# Fitting a nanobody to a loop and a helix

An aspartate on a loop marks this site on a bacterial dinitrogenase iron-molybdenum cofactor biosynthesis domain-containing protein. Beside it lie a short strand and a helix bearing both leucines and charged side chains. Every structure and binding outcome here is a prediction from modeled complexes, not a measurement.

Target sequence: MKIAITAETSQGLDSQVAQHFGHAPYFILVDIEDGAVTATRDIANPFAEAHQPGEIPEFIRQQNAEVMLSGGMGGRAIEFFTQAGIKTATGATGTVRESLEKYLGGTLVAAAPCAESVAHGHG

Starting nanobody: QVQLVESGGGLVQAGGSLRLSCAASGRSISDYPVGWFRQAPGKEREFVAAISRKGRSTYYADSVKGRFTISRDNAKNTVYLQMNSLKPEDTAVYYCAATILLVGPSSASLYDYWGQGTQVTVSS

This is the structural model for those sequences.
Amino acid sequence: MKIAITAETSQGLDSQVAQHFGHAPYFILVDIEDGAVTATRDIANPFAEAHQPGEIPEFIRQQNAEVMLSGGMGGRAIEFFTQAGIKTATGATGTVRESLEKYLGGTLVAAAPCAESVAHGHG
Amino acid sequence: QVQLVESGGGLVQAGGSLRLSCAASGRSISDYPVGWFRQAPGKEREFVAAISRKGRSTYYADSVKGRFTISRDNAKNTVYLQMNSLKPEDTAVYYCAATILLVGPSSASLYDYWGQGTQVTVSS
């Protein structure tokens, strides 16, 4: 399984989760098999400063992510991921590792639009 | 919270065998990758073996490869360490530990839940 997580820094699993999907400076891509991390990759968000609607979700889809985790996420991004068959979860806090543990343990809630992301829906 | 209890330790002659058990309670062990660690007197805790949630991947320290086998029986809520061809250098307290996410199988600080340990003593 490949999971993408928004991050404030490029410190792999120790990175702090970014609270706003569209403005996250980094994404951490984590490959997980059977509860074990098999690979991590830190990616700078090429659209962190400015983006058109759909650019960031399409960028994530191109990484072959199956799940997108964030602190918060706008409704347009959630709709894009849903149509692409990518699961979403919001309410992630703390480190990337901690948010992955909550997701895998079933304690993260369903994705909900972030009010700031909705206000900036197109970039 | 998962609680872990090790058993099966004891005194054994060099060349002998023991099987350690790590029994879980409070939560199903099937939710957790599990590791075995050991600590001899005056030494740092060292990695022995780890197993993924369904047992598809196993990991061993070089010092035990070919002699030790980690396994799990999720229906019995238990993880095992089969120790064969035991050496005096294997003498230690053995701990099982669990995490929801196995990042570095050998990194003790990344395991969240720990048993109390069981003593293994290998006489020459």

Numbering runs sequentially along each chain, not by an antibody scheme. The binder's CDR2 surrounds that aspartate, target Asp34, while CDR3 lies against the strand and helix. Each candidate is built from and compared with the working design, the best so far.

## The rim and the hydrophobic patch

Introducing S57L and Y59S into the binder greatly decreases its predicted affinity. These CDR2 positions originally just graze target Asp34 and Ala36, respectively. The candidate has no reliably modeled placement, a loss such light contacts do not explain.

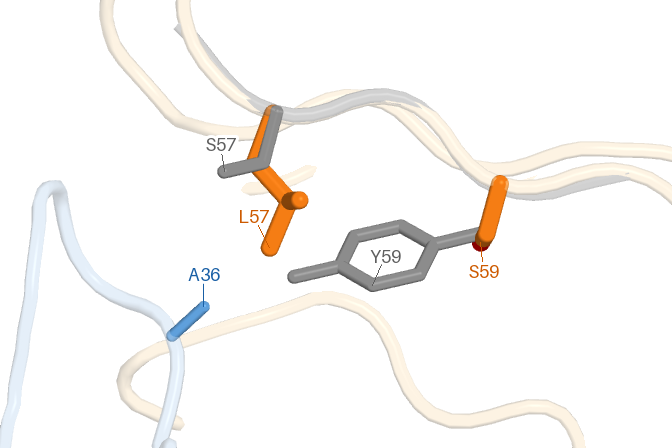
S57L and Y59S near target Ala36, with old side chains gray, new ones orange and target residues blue. The close-ups each come from a single predicted structure, whose polar contacts are dashed; the text goes by what most predictions agree on, which may be fewer bonds.

The variant with L101N and D112T is predicted to associate far less readily than the working design. In CDR3, Leu101 nestles against target Ile32, Val37 and Leu100, and Asp112 sits near the like-charged target Glu101. No dependable complex emerges. Putting polar asparagine on a hydrophobic patch may cost more than removing the repulsion gains.

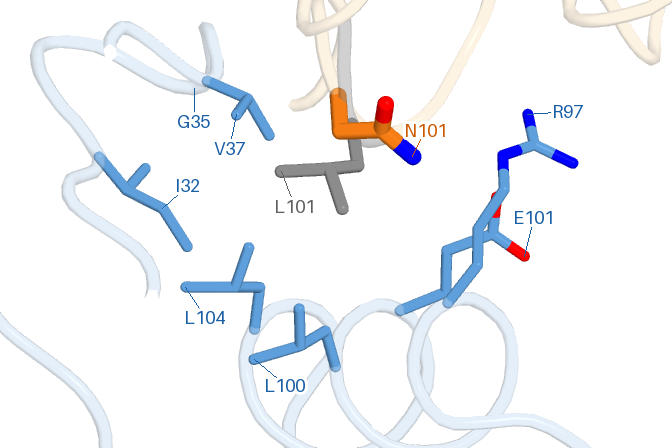
L101N among target Ile32, Val37 and Leu100.

Think of R53S, R56K, L101I and L110I together as a large downgrade to predicted binding. Binder Arg53 and Arg56 both contact target Asp34, Leu101 occupies the patch, and Leu110 leans on target Arg97. The new arrangement is uncertain. Even isoleucine branches differently from leucine, but no substitution can be blamed individually.

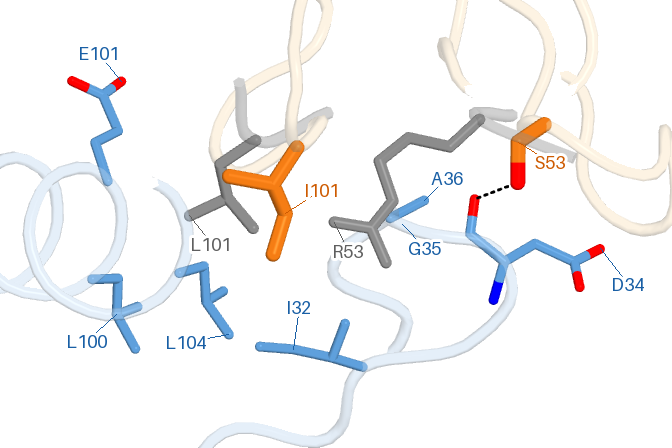
L101I and R53S with target Ile32, Asp34 and Leu100.

Change: Y59E and L110Y. Predicted hold on the target: much looser. The binder trades side chains that touch target Ala36 and Arg97 for an acid and a bulky ring, and no clear binding mode remains to separate their effects.

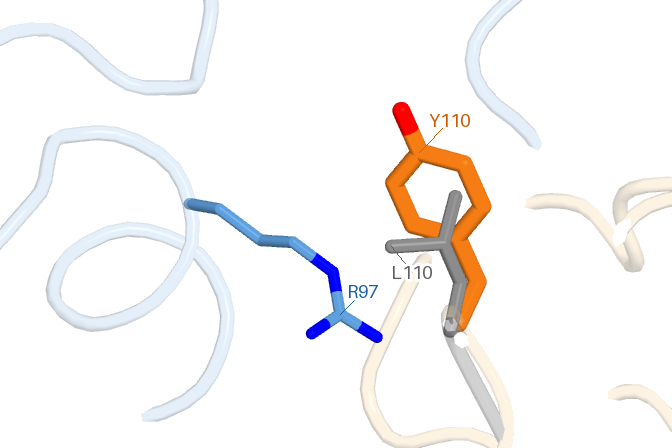
L110Y beside target Arg97.

Introducing V103E sharply lowers predicted affinity. In CDR3, Val103 rests against target Leu13 and Arg97. Glutamate could in principle pair with arginine, but this candidate finds no convincing position on the target. In this background, losing the nonpolar contact may outweigh any attraction.

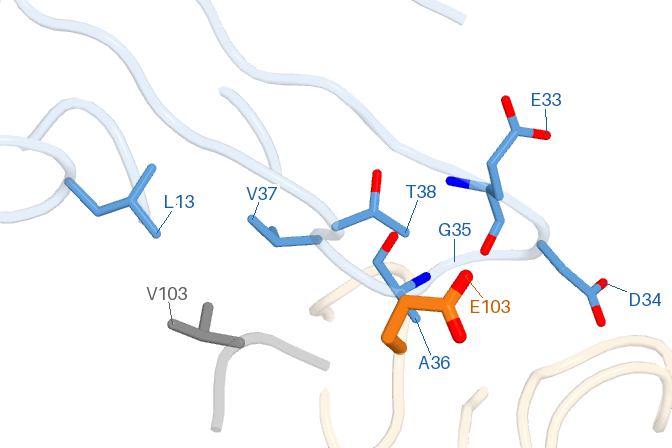
V103E with target Leu13 and Val37.

With P33T, R56H, T99I and L101Y, the binder is expected to associate far less readily. Originally, CDR1's Pro33 meets target Gly35, Arg56 contacts target Asp34, and Thr99 brushes target Glu101. Tyrosine may be too large for the space binder Leu101 fills, though the poorly defined complex cannot confirm this.

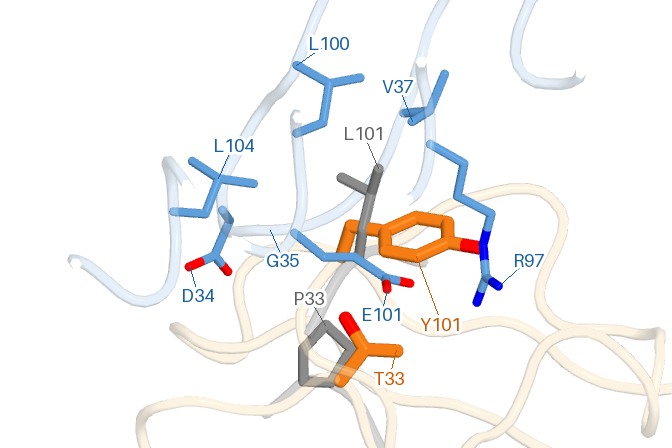
L101Y and P33T with target Gly35, Val37 and Leu100.

Think of Y59R as a major downgrade in modeled binding. The candidate cannot be placed reliably, although binder Tyr59 only skims target Ala36. This lone substitution shows that the position matters more than its contact suggests, perhaps because the ring supports the binder's own loops.

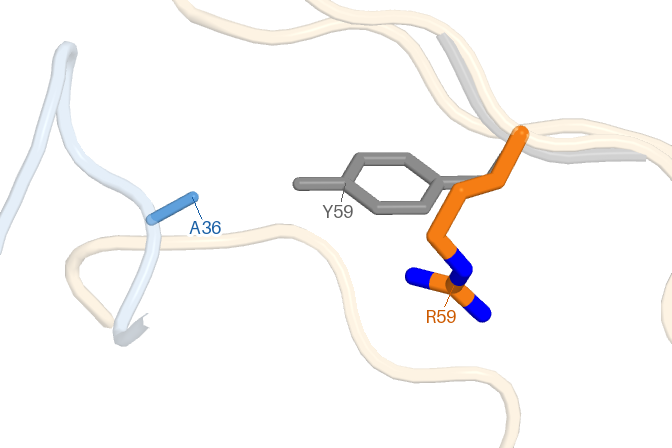
Y59R near target Ala36.

Change: L101Q, L102M, V103M and D112Y. Computed grip: far looser. These rewrite the tip of CDR3 and remove the acid facing target Glu101. Binder Leu102 originally lies against target Ala36 and forms backbone hydrogen bonds with Gly35 and Val37. Methionine keeps those backbone groups, yet the new complex is unresolved, so altered side chains may disturb the loop's seating.

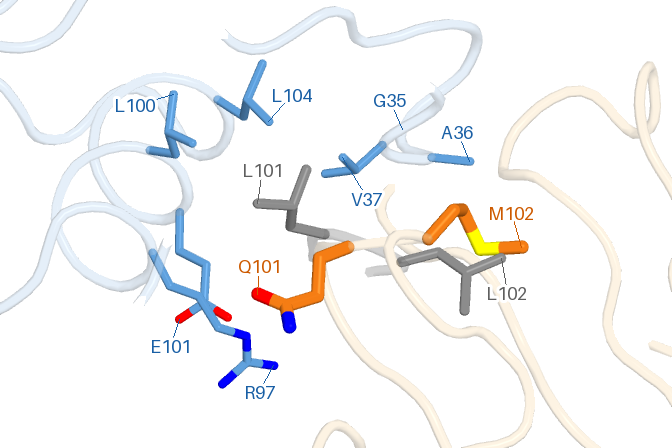
L101Q and L102M with target Gly35, Ala36, Val37 and Leu100.

## The aspartate loop and the helix face

Introducing S52T increases predicted affinity, and this candidate becomes the working design. Like serine, the CDR2 threonine touches target Asp34 and hydrogen-bonds to it. The contacts are unchanged, so the reason is an inference: the added methyl group may help hold the hydroxyl in position.

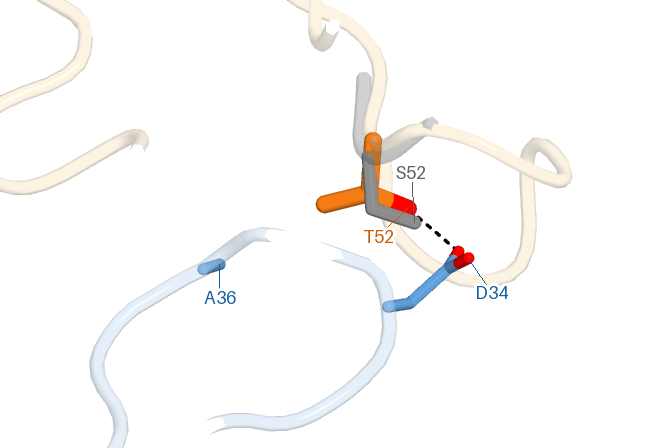
S52T beside target Asp34 and Ala36.

The variant carrying S28P, S57R, V103E and S109G is predicted to associate much less readily. Binder Ser28 and Ser109 have no steady target contact, Ser57 grazes target Asp34, and Val103 lies by target Leu13. The candidate's placement is unreliable. Proline and glycine may reshape the loops, and V103E has already fared poorly alone.

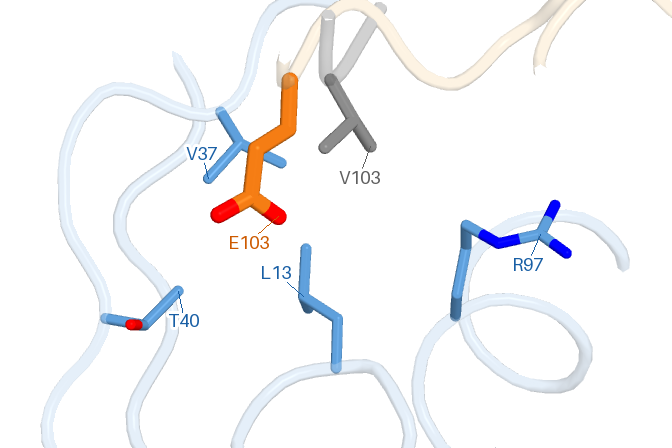
V103E with target Leu13 and Arg97.

Think of Y59I and I100D as a steep downgrade to predicted binding. Binder Ile100 lies along the target helix at Glu101, Leu104 and Gly105. Aspartate would put negative charge beside a glutamate and a leucine, plausibly a poor match. However, no trustworthy complex results, and the sensitive Tyr59 is replaced too.

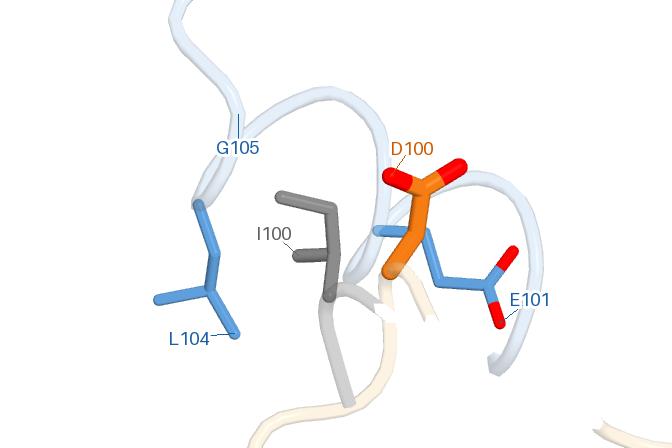
I100D against target Glu101, Leu104 and Gly105.

Change: P33S and T99V. Predicted hold: tighter, so both enter the working design. Binder Ser33 only brushes target Asp34 and Gly35, where proline rested against Gly35. Val99, like threonine, just reaches target Glu101. Elsewhere, binder Leu101 gains contact with target Arg97 and Glu101, while Leu110 largely leaves Arg97. The pair may let CDR3 settle better against the helix.

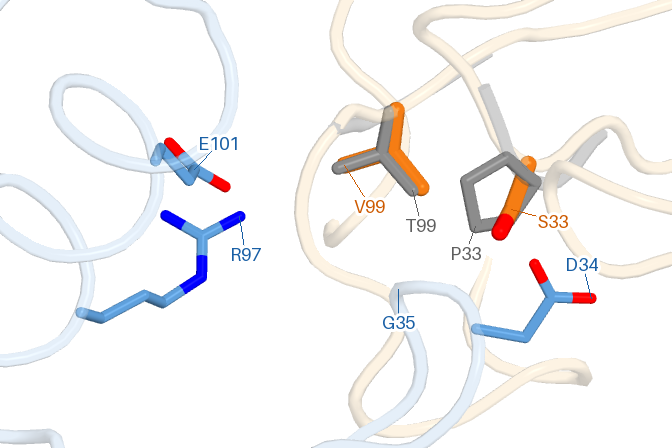
P33S and T99V with target Asp34, Gly35, Arg97 and Glu101.

Introducing T52R, V99Q, L102Y and L110Y greatly reduces predicted affinity. Every replacement is larger, and the binder loses the Thr52 hydroxyl that bonds to target Asp34. Crowding there, or where Leu102 meets the target strand, is plausible, but the complex is too uncertain to tell.

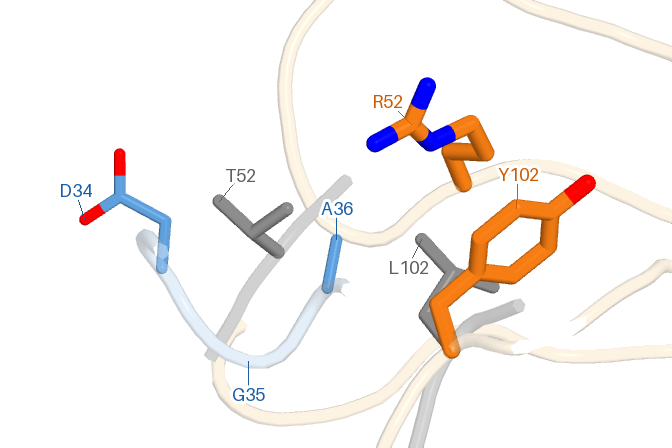
L102Y and T52R with target Asp34, Gly35 and Ala36.

The G55Y and L101R variant is expected to associate far less readily, and it has no well-defined placement. Binder Gly55 hydrogen-bonds to target Asp34 through its backbone, in a turn that may need glycine's flexibility. Arginine at binder position 101 would bring charge into the hydrophobic patch, near the target's own Arg97.

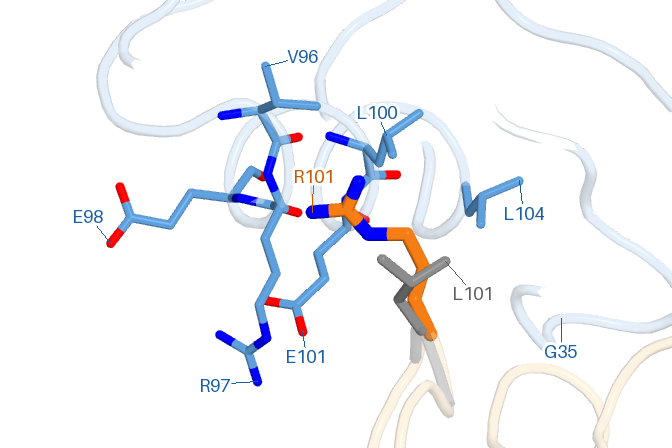
L101R near target Arg97, Leu100 and Glu101.

## The ends of the helix contact

Think of D31I, K54S, V103E and L110Y as an upgrade to predicted binding; all are carried forward. Binder Ser54 keeps lysine's backbone hydrogen bond to target Asp34 and adds one from its side chain. Glu103 retains valine's contact with target Leu13 and forms a salt bridge with Arg97, which Tyr110 does not steadily touch. In CDR1, Ile31 now grazes target Gly105, a contact binder Ile100 gives up.

V103E and L110Y both appeared in much poorer candidates, and V103E did badly alone. The glutamate's value therefore seems to depend on its surroundings, and no single substitution earns the credit.

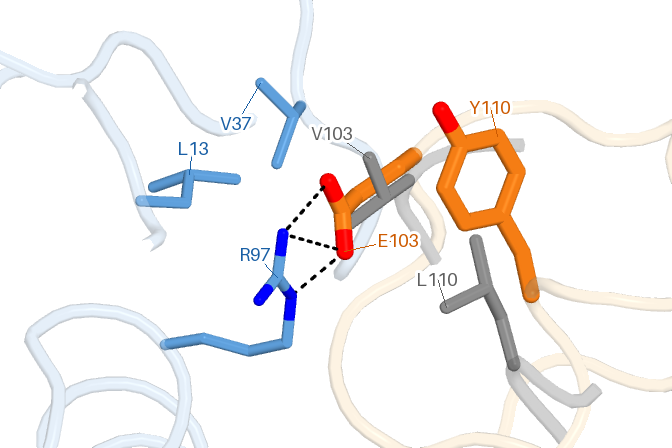
V103E and L110Y with target Leu13, Val37 and Arg97.

Change: R53Y and I100V. Predicted hold: much looser. Binder Arg53 spans the site, pairing backbones with target Asp34 and hydrogen-bonding to the backbone of Leu104, while Ile100 rests on target Glu101 and Leu104. Tyrosine may not reproduce that bridge, and valine offers less surface, though no dependable complex is available to check either idea.

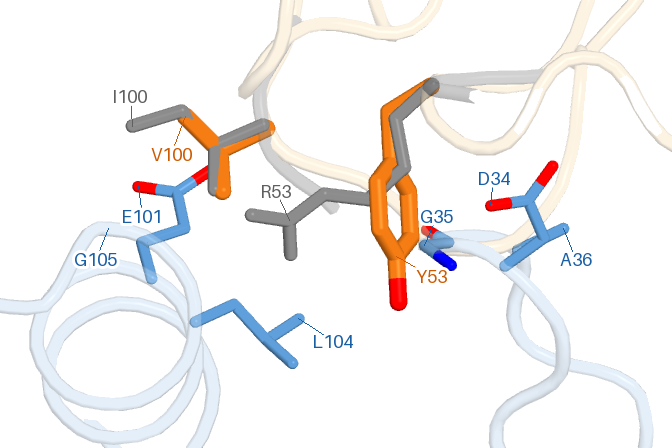
R53Y and I100V with target Asp34, Glu101 and Leu104.

## What this target wants

The best design combines D31I, P33S, S52T, K54S, T99V, V103E and L110Y. Its predicted binding is far better than the starting nanobody's, and its interface is modeled with confidence.

Final nanobody: QVQLVESGGGLVQAGGSLRLSCAASGRSISIYSVGWFRQAPGKEREFVAAITRSGRSTYYADSVKGRFTISRDNAKNTVYLQMNSLKPEDTAVYYCAAVILLEGPSSASYYDYWGQGTQVTVSS

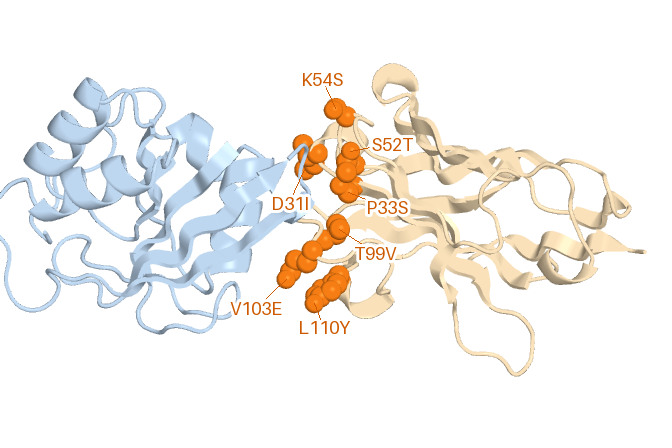
The final complex, with the target pale blue, the binder pale orange and side chains that differ from the start as orange spheres.

Around target Asp34, the predictions favor small hydroxyl side chains at binder positions 52 and 54, supported by backbone hydrogen bonds from Arg53 through Arg56. They favor keeping Gly55 in the turn and Arg53 reaching to the helix.

In CDR3, they favor aliphatic side chains: Ile100 on the helix, Leu101 in the patch formed by target Ile32, Val37 and Leu100, and Leu102 along the strand. Glutamate at binder position 103 can pair with target Arg97, but is favored only alongside the other final substitutions.

The predictions argue against replacing binder Tyr59 or Leu101. Every candidate that does so fares far worse, although Leu101 is never changed alone. Binder Asp112 still faces target Glu101, and whether removing that like charge by itself would help remains untested.